Mutating a minibinder against TsaE

The target was the bacterial tRNA threonylcarbamoyladenosine biosynthesis protein TsaE.

Target sequence: MFVWQRYILKIELADFHKTEALGGELAVLVDEGGLVFLQGDLGTGKTTLCRGLLRSLGYLGAVKSPTFTLIEPYLIGDRSVIHFDLYRLGYPEELHYLGVEEYFETTSLCVIEWPERGYGFLPQQDLVVSLAYKNSLERTALITSFSSKGARVLQQLETFQERIN

Starting binder sequence: SPALERVLGAAKMVRIYAELVLESAEKAAQGSEKGAEDAKDHLEVLESYVDKLRDAIREYREVLRRERRQ

Modelled complex:
């Protein structure tokens, strides 16, 4: 078994454009599929990041969090992105009845807001992005790897802060 | 109950970030400045989940109190 090193990257996001840019970088770097958890309080930019990700893949439609539907699949060319928002999930077992296991077994990129609501019914994530307020306009993103795939993605992101400064 | 499930979810996140803090703090004890910075960053996330766990517990206790009155 390869021993992978945990990578942790803190990024300063001056405005929502930078949050979208981070989303775009994650889409390019996680092109083989993966599982990304998005954490942060309301208004920290979780959906903004998802919008940046989808825009970078060529999706031009409206991007809103699927808070009521829980799941919004996107097919853009050959890439599959599944946007989850589990805020309104009543019981984690509901994920099983929604048949979400198929999304985790393919090359889909799954991006999950409020993943703690799915406790026990989600596989091991590759990355966690924790978004926080720095002030009214600025945010920080703390990104932590939880797999060798996640670690490789973060290693390639090491120059991102310099590129968006 | 949904209230209990929210307690369990928050508790798992507390466990995860507590482990990350300890991992980073161990690197800091070995002289890593990055380890010390990472520990501080993960501790902020941990604190957020401790707050969420506390709120979930209060909500669950309110559910139990209402059930006892019935």

All structures here were computed, as was every verdict on whether a mutation strengthened, weakened or preserved binding; nothing was measured.

Mutant 1. Arg6Trp and Lys12Met both changed the binder's first helix. Arg6 had rested against the target's similarly charged Arg117, and Lys12 against its Tyr119. Predicted affinity was essentially unchanged, so the starting design remained the reference, meaning the best design so far. Trp6 touched the target's Tyr87 and Arg117, while Met12 kept the Tyr119 contact. Removing a likely repulsion and adding hydrophobic surface brought no net benefit in this pairing.

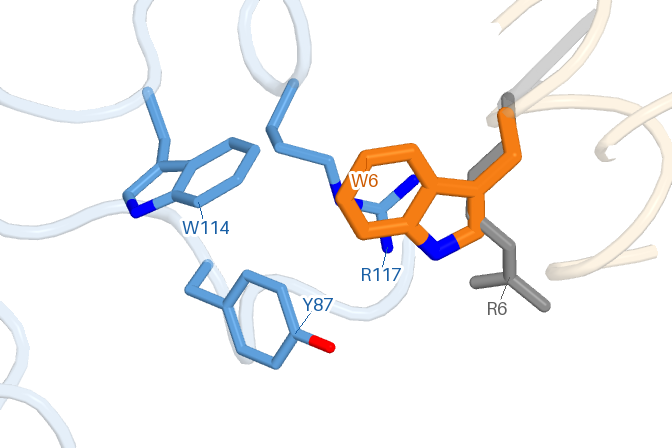
Arg6Trp near the target's Tyr87, Trp114 and Arg117, with the old side chain gray, the new one orange and target residues blue. Here and below, any dashes link polar atoms that lie close in one sampled model; the text follows the consensus of the predictions, so the two can differ.

Mutant 2. Glu5Tyr in helix 1 was combined with His42Leu in helix 2. Glu5 had lain against the target's Tyr91 and Pro92, close to the negative Glu93. His42 had touched the target's Ile8 and Leu142 and hydrogen-bonded to Thr144. With both mutations, the modelled complex seemed more tightly bound, and this became the reference. Tyr5 kept the packing and hydrogen-bonded to Glu93, plausibly turning a repulsion into an attraction. Leu42 kept the hydrophobic neighbours without the hydrogen bond. Elsewhere, binder Lys52 formed a salt bridge with target Glu116, while Met13, Tyr17 and Leu20 of the binder each lost contact with a partner. This comparison could not divide the credit between the mutations.

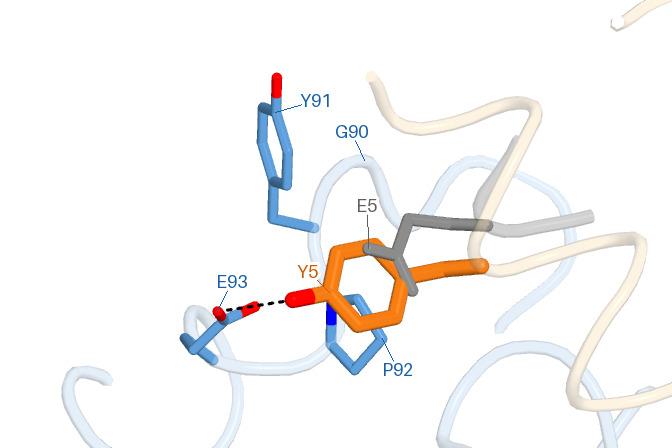
Glu5Tyr beside the target's Tyr91, Pro92 and Glu93.

Mutant 3. Lys52Glu reversed the charge of the helix 2 residue that paired with the target's Glu116. The variant was predicted to be about as able to bind as the reference, and was not kept. Glu52 now sat near a like charge at no apparent cost. The salt bridge was probably worth little, as is common where water competes for charged groups.

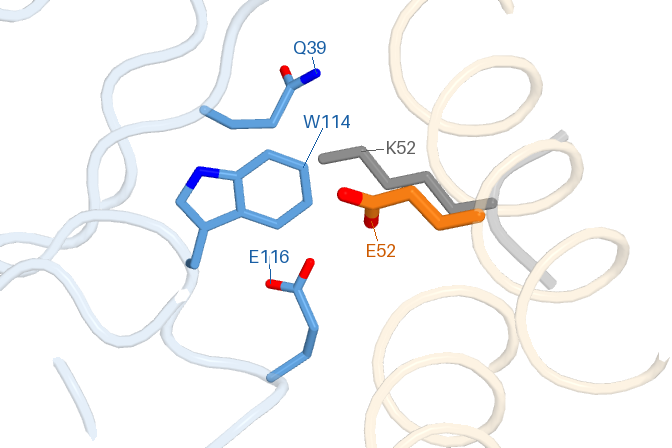
Lys52Glu near the target's Gln39, Trp114 and Glu116.

Mutant 4. Tyr5Glu restored the starting residue, replacing the ring that contacted the target's Tyr91, Pro92 and Glu93. The binder was now expected to bind far less readily, so Tyr5 stayed. Glu5 touched only Pro92, and binder Leu8 also came away from target Tyr119. This lone reversion showed that the tyrosine mattered in the models, probably for both its broad packing surface and its hydrogen bond.

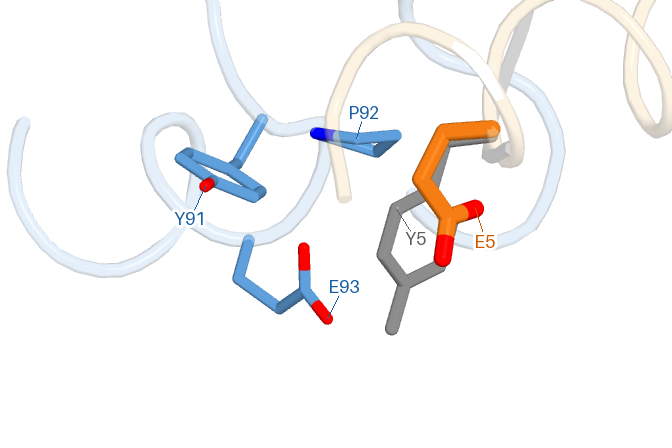
Tyr5Glu beside the target's Tyr91, Pro92 and Glu93.

Mutant 5. Leu8Phe and Asp38Pro altered one residue in each helix. Leu8 had leaned on the target's Tyr119, and Asp38 on its Ile8. The computed effect was a large reduction in binding, and both were discarded. The new side chains kept those partners, but binder Lys34 lost its hydrogen bond to the backbone of target Ile8. Proline lacks the amide hydrogen a helix needs and may have distorted this stretch, although the bulkier Phe8 could also have contributed.

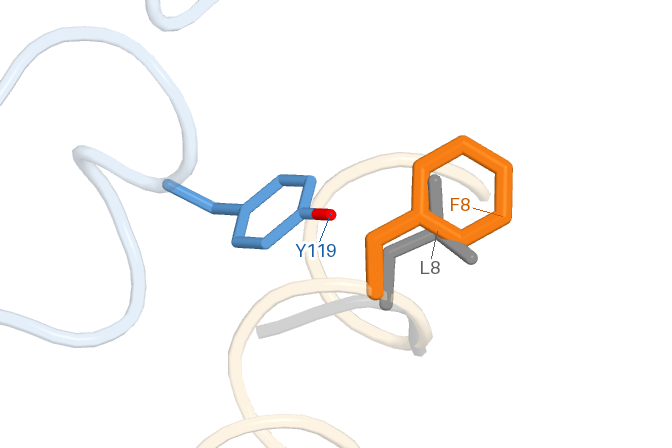
Leu8Phe next to the target's Tyr119.

Mutant 6. Lys12Ala and Tyr17Arg both fell in helix 1. Lys12 had contacted the target's Tyr119, while Tyr17 only grazed its Val128, Ser130 and Phe146. The pair was predicted to bind worse than the reference and was dropped. Ala12 still touched Tyr119, and Arg17 hydrogen-bonded to target Gln39. However, binder Leu8 and Leu20 left target Tyr119 and Phe146, respectively, and binder Lys52 switched from target Glu116 to target Asp41. The lost packing may have outweighed the new hydrogen bond.

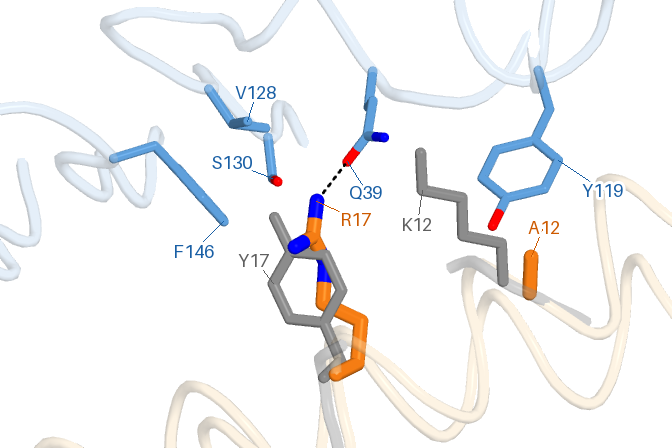
Lys12Ala and Tyr17Arg with the target's Gln39, Tyr119, Val128, Ser130 and Phe146.

Mutant 7. Leu42Tyr and Val45Tyr enlarged neighbouring side chains on helix 2. Leu42 had sat against the target's Ile8 and Leu142, and Val45 against its Ser130. Predicted affinity fell sharply, and the reference stood. No reliable binding arrangement emerged, so there were no new contacts to interpret. Two rigid rings may have been too much to fit against the target's strands.

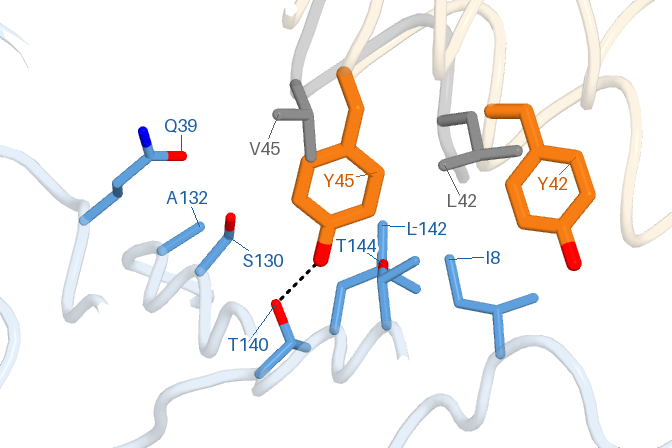
Leu42Tyr and Val45Tyr with the target's Ile8, Ser130, Leu142 and Thr144.

Mutant 8. Tyr5Arg put a positive charge in place of the helix 1 tyrosine that packed against the target's Tyr91 and Pro92 and bonded to Glu93. The modelled complex seemed much more loosely bound, and the tyrosine was retained. Arg5 formed a salt bridge with Glu93 and touched Pro92, but lost Tyr91. Since both charges had now failed here, packing against Tyr91 looked more valuable than complementing Glu93.

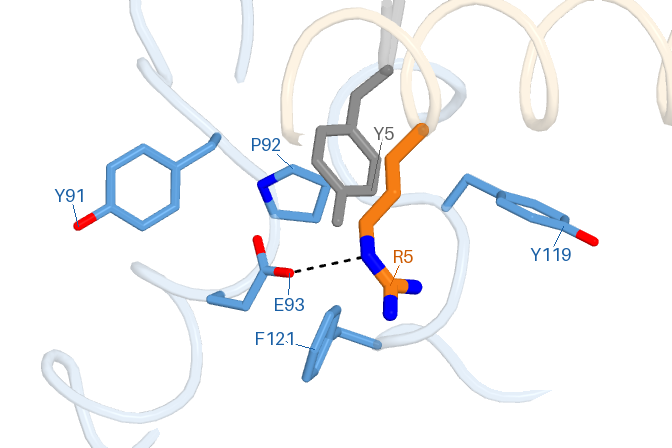
Tyr5Arg near the target's Tyr91, Pro92 and Glu93.

Mutant 9. Val45Arg lengthened the helix 2 side chain that rested on the target's Ser130. This was predicted to leave the binder about as able to bind, so Val45 stayed. Arg45 hydrogen-bonded to the side chain and backbone of Ser130 and reached target Leu142. The binder's Met13 and Tyr17 regained contacts, while its Leu20, Leu42 and Lys52 lost some. A long, flexible residue evidently fitted, but the gains and losses may have cancelled.

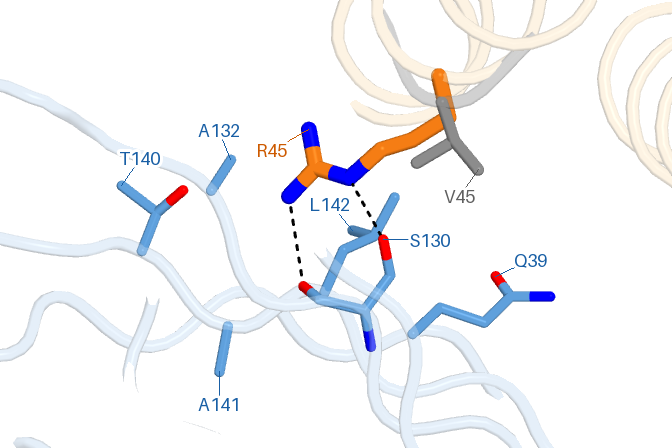
Val45Arg near the target's Ser130, Ala132 and Leu142.

Mutant 10. Leu42Ala trimmed the helix 2 residue lying against the target's Ile8 and Leu142. In the prediction, the binder engaged the target far less readily, and the mutation was rejected. Ala42 only brushed Ile8, and the binder lost its Lys34 bond to that residue's backbone and its Leu20 contact with target Phe146. New contacts from binder Tyr17 and Val45 did not compensate. A methyl group was probably too small to cover this hydrophobic patch.

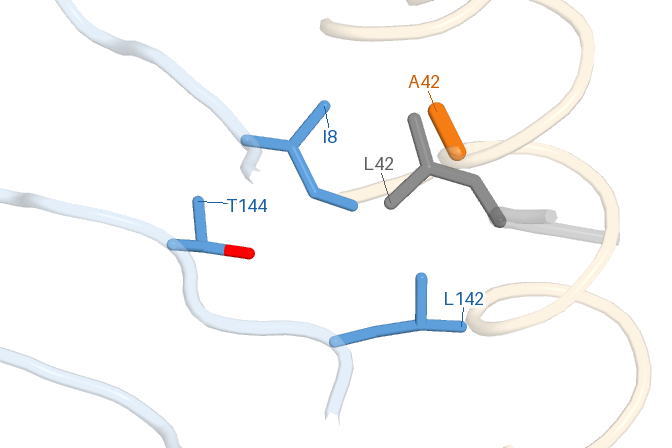
Leu42Ala facing the target's Ile8, Leu142 and Thr144.

Mutant 11. Ile16Met changed the helix 1 residue that touched the target's Phe146. The computed effect on binding was an improvement, making this the new reference, with Tyr5, Met16 and Leu42 carried forward. Met16 still met Phe146. Binder Met13 regained target Glu116, and binder Tyr17 packed against and hydrogen-bonded to target Gln39, while the binder's Leu20 left Phe146 and its Lys52 left Glu116. Unbranched, flexible methionine may have let the helix settle better, though similar shifts had brought no gain in mutant 9.

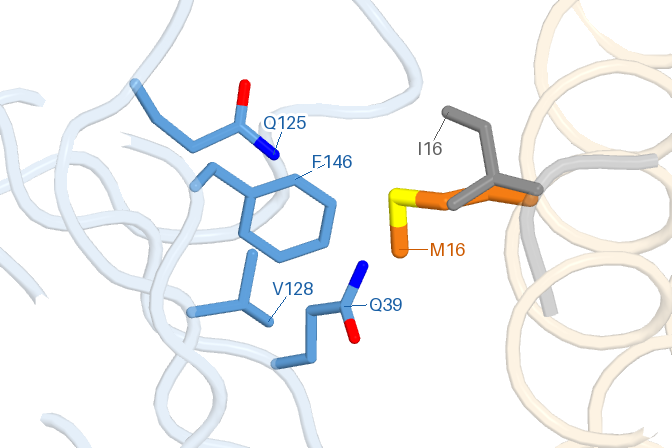
Ile16Met near the target's Gln125, Val128 and Phe146.

Mutant 12. Leu42Ser placed a small polar residue in helix 2, where leucine now packed mainly against the target's Leu142. It was predicted to bind far worse than the reference and was set aside. Ser42 made only glancing contact with the target's Ile8 and Leu142. Binder Tyr17 lost its packing against target Gln39, though binder Arg6 gained a hydrogen bond to the backbone of target Leu89. As with alanine, too little hydrophobic bulk was the likely problem.

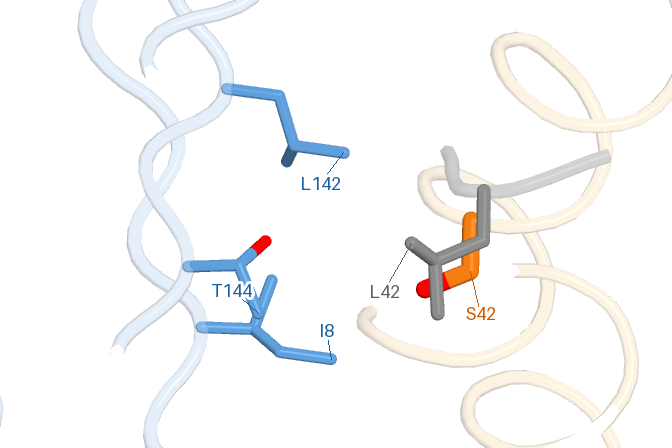
Leu42Ser facing the target's Ile8, Leu142 and Thr144.

Mutant 13. Met13Thr and Leu20Arg both altered helix 1. Met13 had rested on the target's Glu116, and Leu20 on the target's Arg6 and Thr144. Predicted affinity dropped steeply, and neither was kept. Thr13 scarcely reached Glu116. Arg20 kept both partners and added target Phe146, but placed its charge beside the target's Arg6. Binder Tyr49 also lost its hydrogen bond to target Gln39. Repulsion at position 20, lost reach at 13, or both could account for the result.

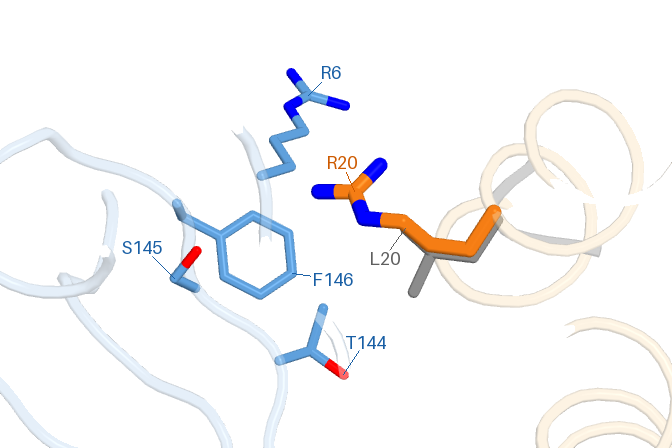
Leu20Arg near the target's Arg6, Thr144 and Phe146.

Mutant 14. Gly9Arg in helix 1 came with Asp38Phe in helix 2. Gly9 had been only just in contact with the target's Glu116 and Tyr119, and Asp38 had touched its Ile8. The modelled complex seemed far more loosely bound, leaving the reference in place. Phe38 kept the Ile8 contact. Arg9 pressed against the target's Glu116 and positive Arg117, while binder Arg6 lost touch with Arg117. Crowding and repulsion at position 9 were plausible causes, but Phe38 could not be excluded.

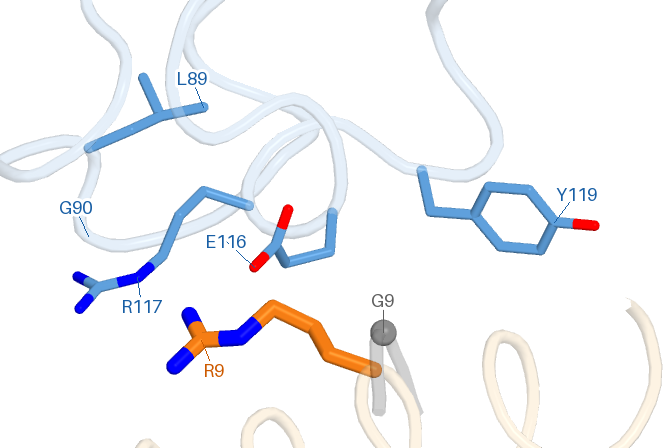
Gly9Arg near the target's Glu116, Arg117 and Tyr119.

Mutant 15. Leu20Gly was paired with Asp41Arg. In helix 1, Leu20 had contacted the target's Arg6 and Thr144. In helix 2, Asp41 had touched the target's Leu142 and formed a salt bridge with its Lys10. The variant was predicted to be much less able to bind and was discarded. It could not be placed on the target with confidence. Glycine removes packing and tends to destabilize helices, while Arg41 would have faced a positive lysine, so either might have been responsible.

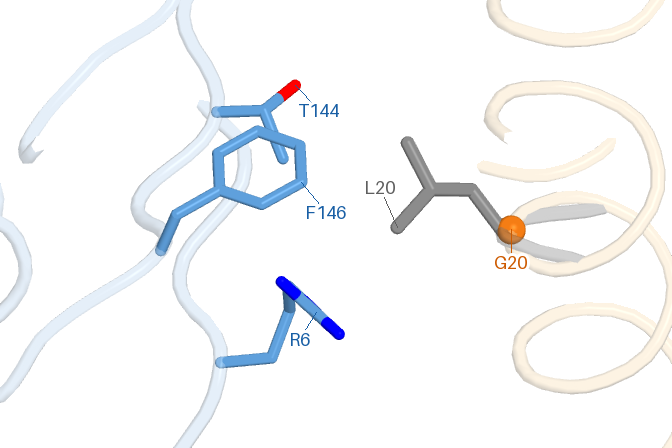
Leu20Gly, with the variant overlaid on the reference pose, near the target's Arg6, Thr144 and Phe146.

Mutant 16. Tyr5Gln and Leu8Arg changed adjacent turns of helix 1. Tyr5 had contacted the target's Tyr91, Pro92 and Glu93, and Leu8 its Tyr119. The binder was now expected to bind less readily, so both were dropped. Gln5 kept the packing without the Glu93 hydrogen bond, and Arg8 found no lasting partner. The predicted loss was milder than with Glu5 or Arg5, perhaps because the Tyr91 contact survived, although the reference had changed since then.

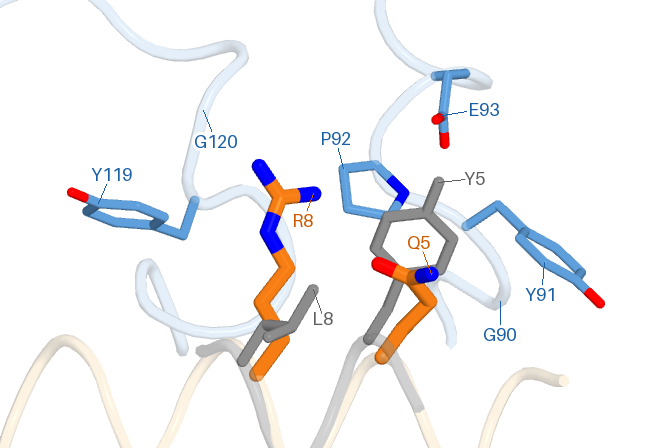
Tyr5Gln and Leu8Arg with the target's Tyr91, Pro92, Glu93 and Tyr119.

Mutant 17. Gly9Glu and Met16Phe enlarged two helix 1 residues. Gly9 had skimmed the target's Glu116 and Tyr119, and Met16 had packed against its Phe146. The computed effect was a large reduction in binding, and neither was adopted. Glu9 formed a salt bridge with target Arg117, and Phe16 stayed on Phe146. Despite new contacts from binder Arg15 and Leu20, the binder's Leu8 left target Tyr119, its Val45 left Ser130, and its Tyr49 lost the Gln39 hydrogen bond. Extra bulk at either position may have shifted the helices.

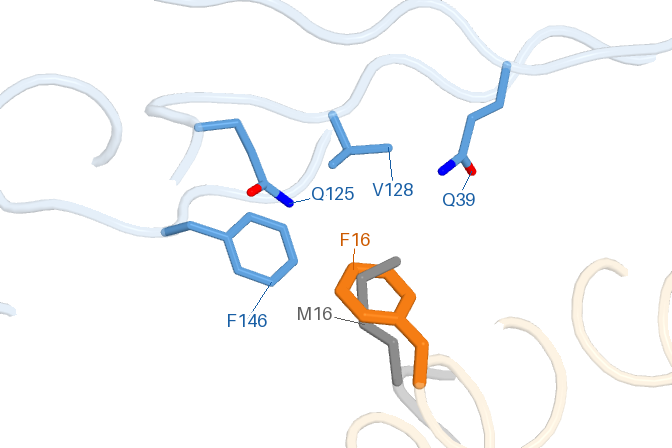
Met16Phe near the target's Gln125, Val128 and Phe146.

The best design overall was mutant 11, carrying Glu5Tyr, Ile16Met and His42Leu. It was predicted to bind far better than the starting design, with a confidently modelled interface.

Final binder sequence: SPALYRVLGAAKMVRMYAELVLESAEKAAQGSEKGAEDAKDLLEVLESYVDKLRDAIREYREVLRRERRQ

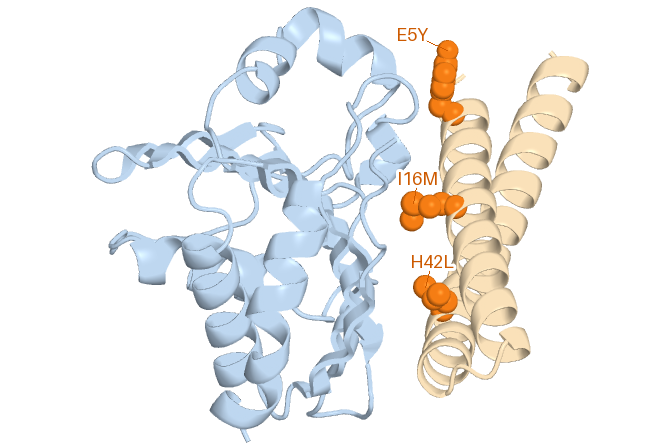
The final complex, with the target pale blue, the binder pale orange and the side chains that differ from the start as orange spheres.

For this target, the predictions favored well-fitted packing over added charge pairs. The clearest preferences were tyrosine at binder position 5, against the target's Tyr91, Pro92 and Glu93; methionine at 16, against its Phe146; and a medium-sized hydrophobic residue at 42, against its Leu142. Leucine there clearly beat alanine and serine, but was never compared alone with the original histidine.

The supporting contacts came from binder Leu8 and Lys12 on target Tyr119, Met13 on Glu116, Tyr17 and Tyr49 on Gln39, Leu20 and Glu23 on the target's Arg6, Lys34 and Asp38 on its Ile8, and Asp41 on its Lys10. Their individual worth was not established. Binder positions 45 and 52 tolerated arginine and glutamate, respectively, and Trp6 with Met12 was neutral.

The predictions argued most directly against a charged residue at binder position 5 or a small one at 42. On the weaker evidence of paired mutations, they also disfavored long charged side chains in place of Gly9, proline at 38, tyrosines at both 42 and 45, glycine at 20, and positive charges facing the target's Arg6 or Lys10.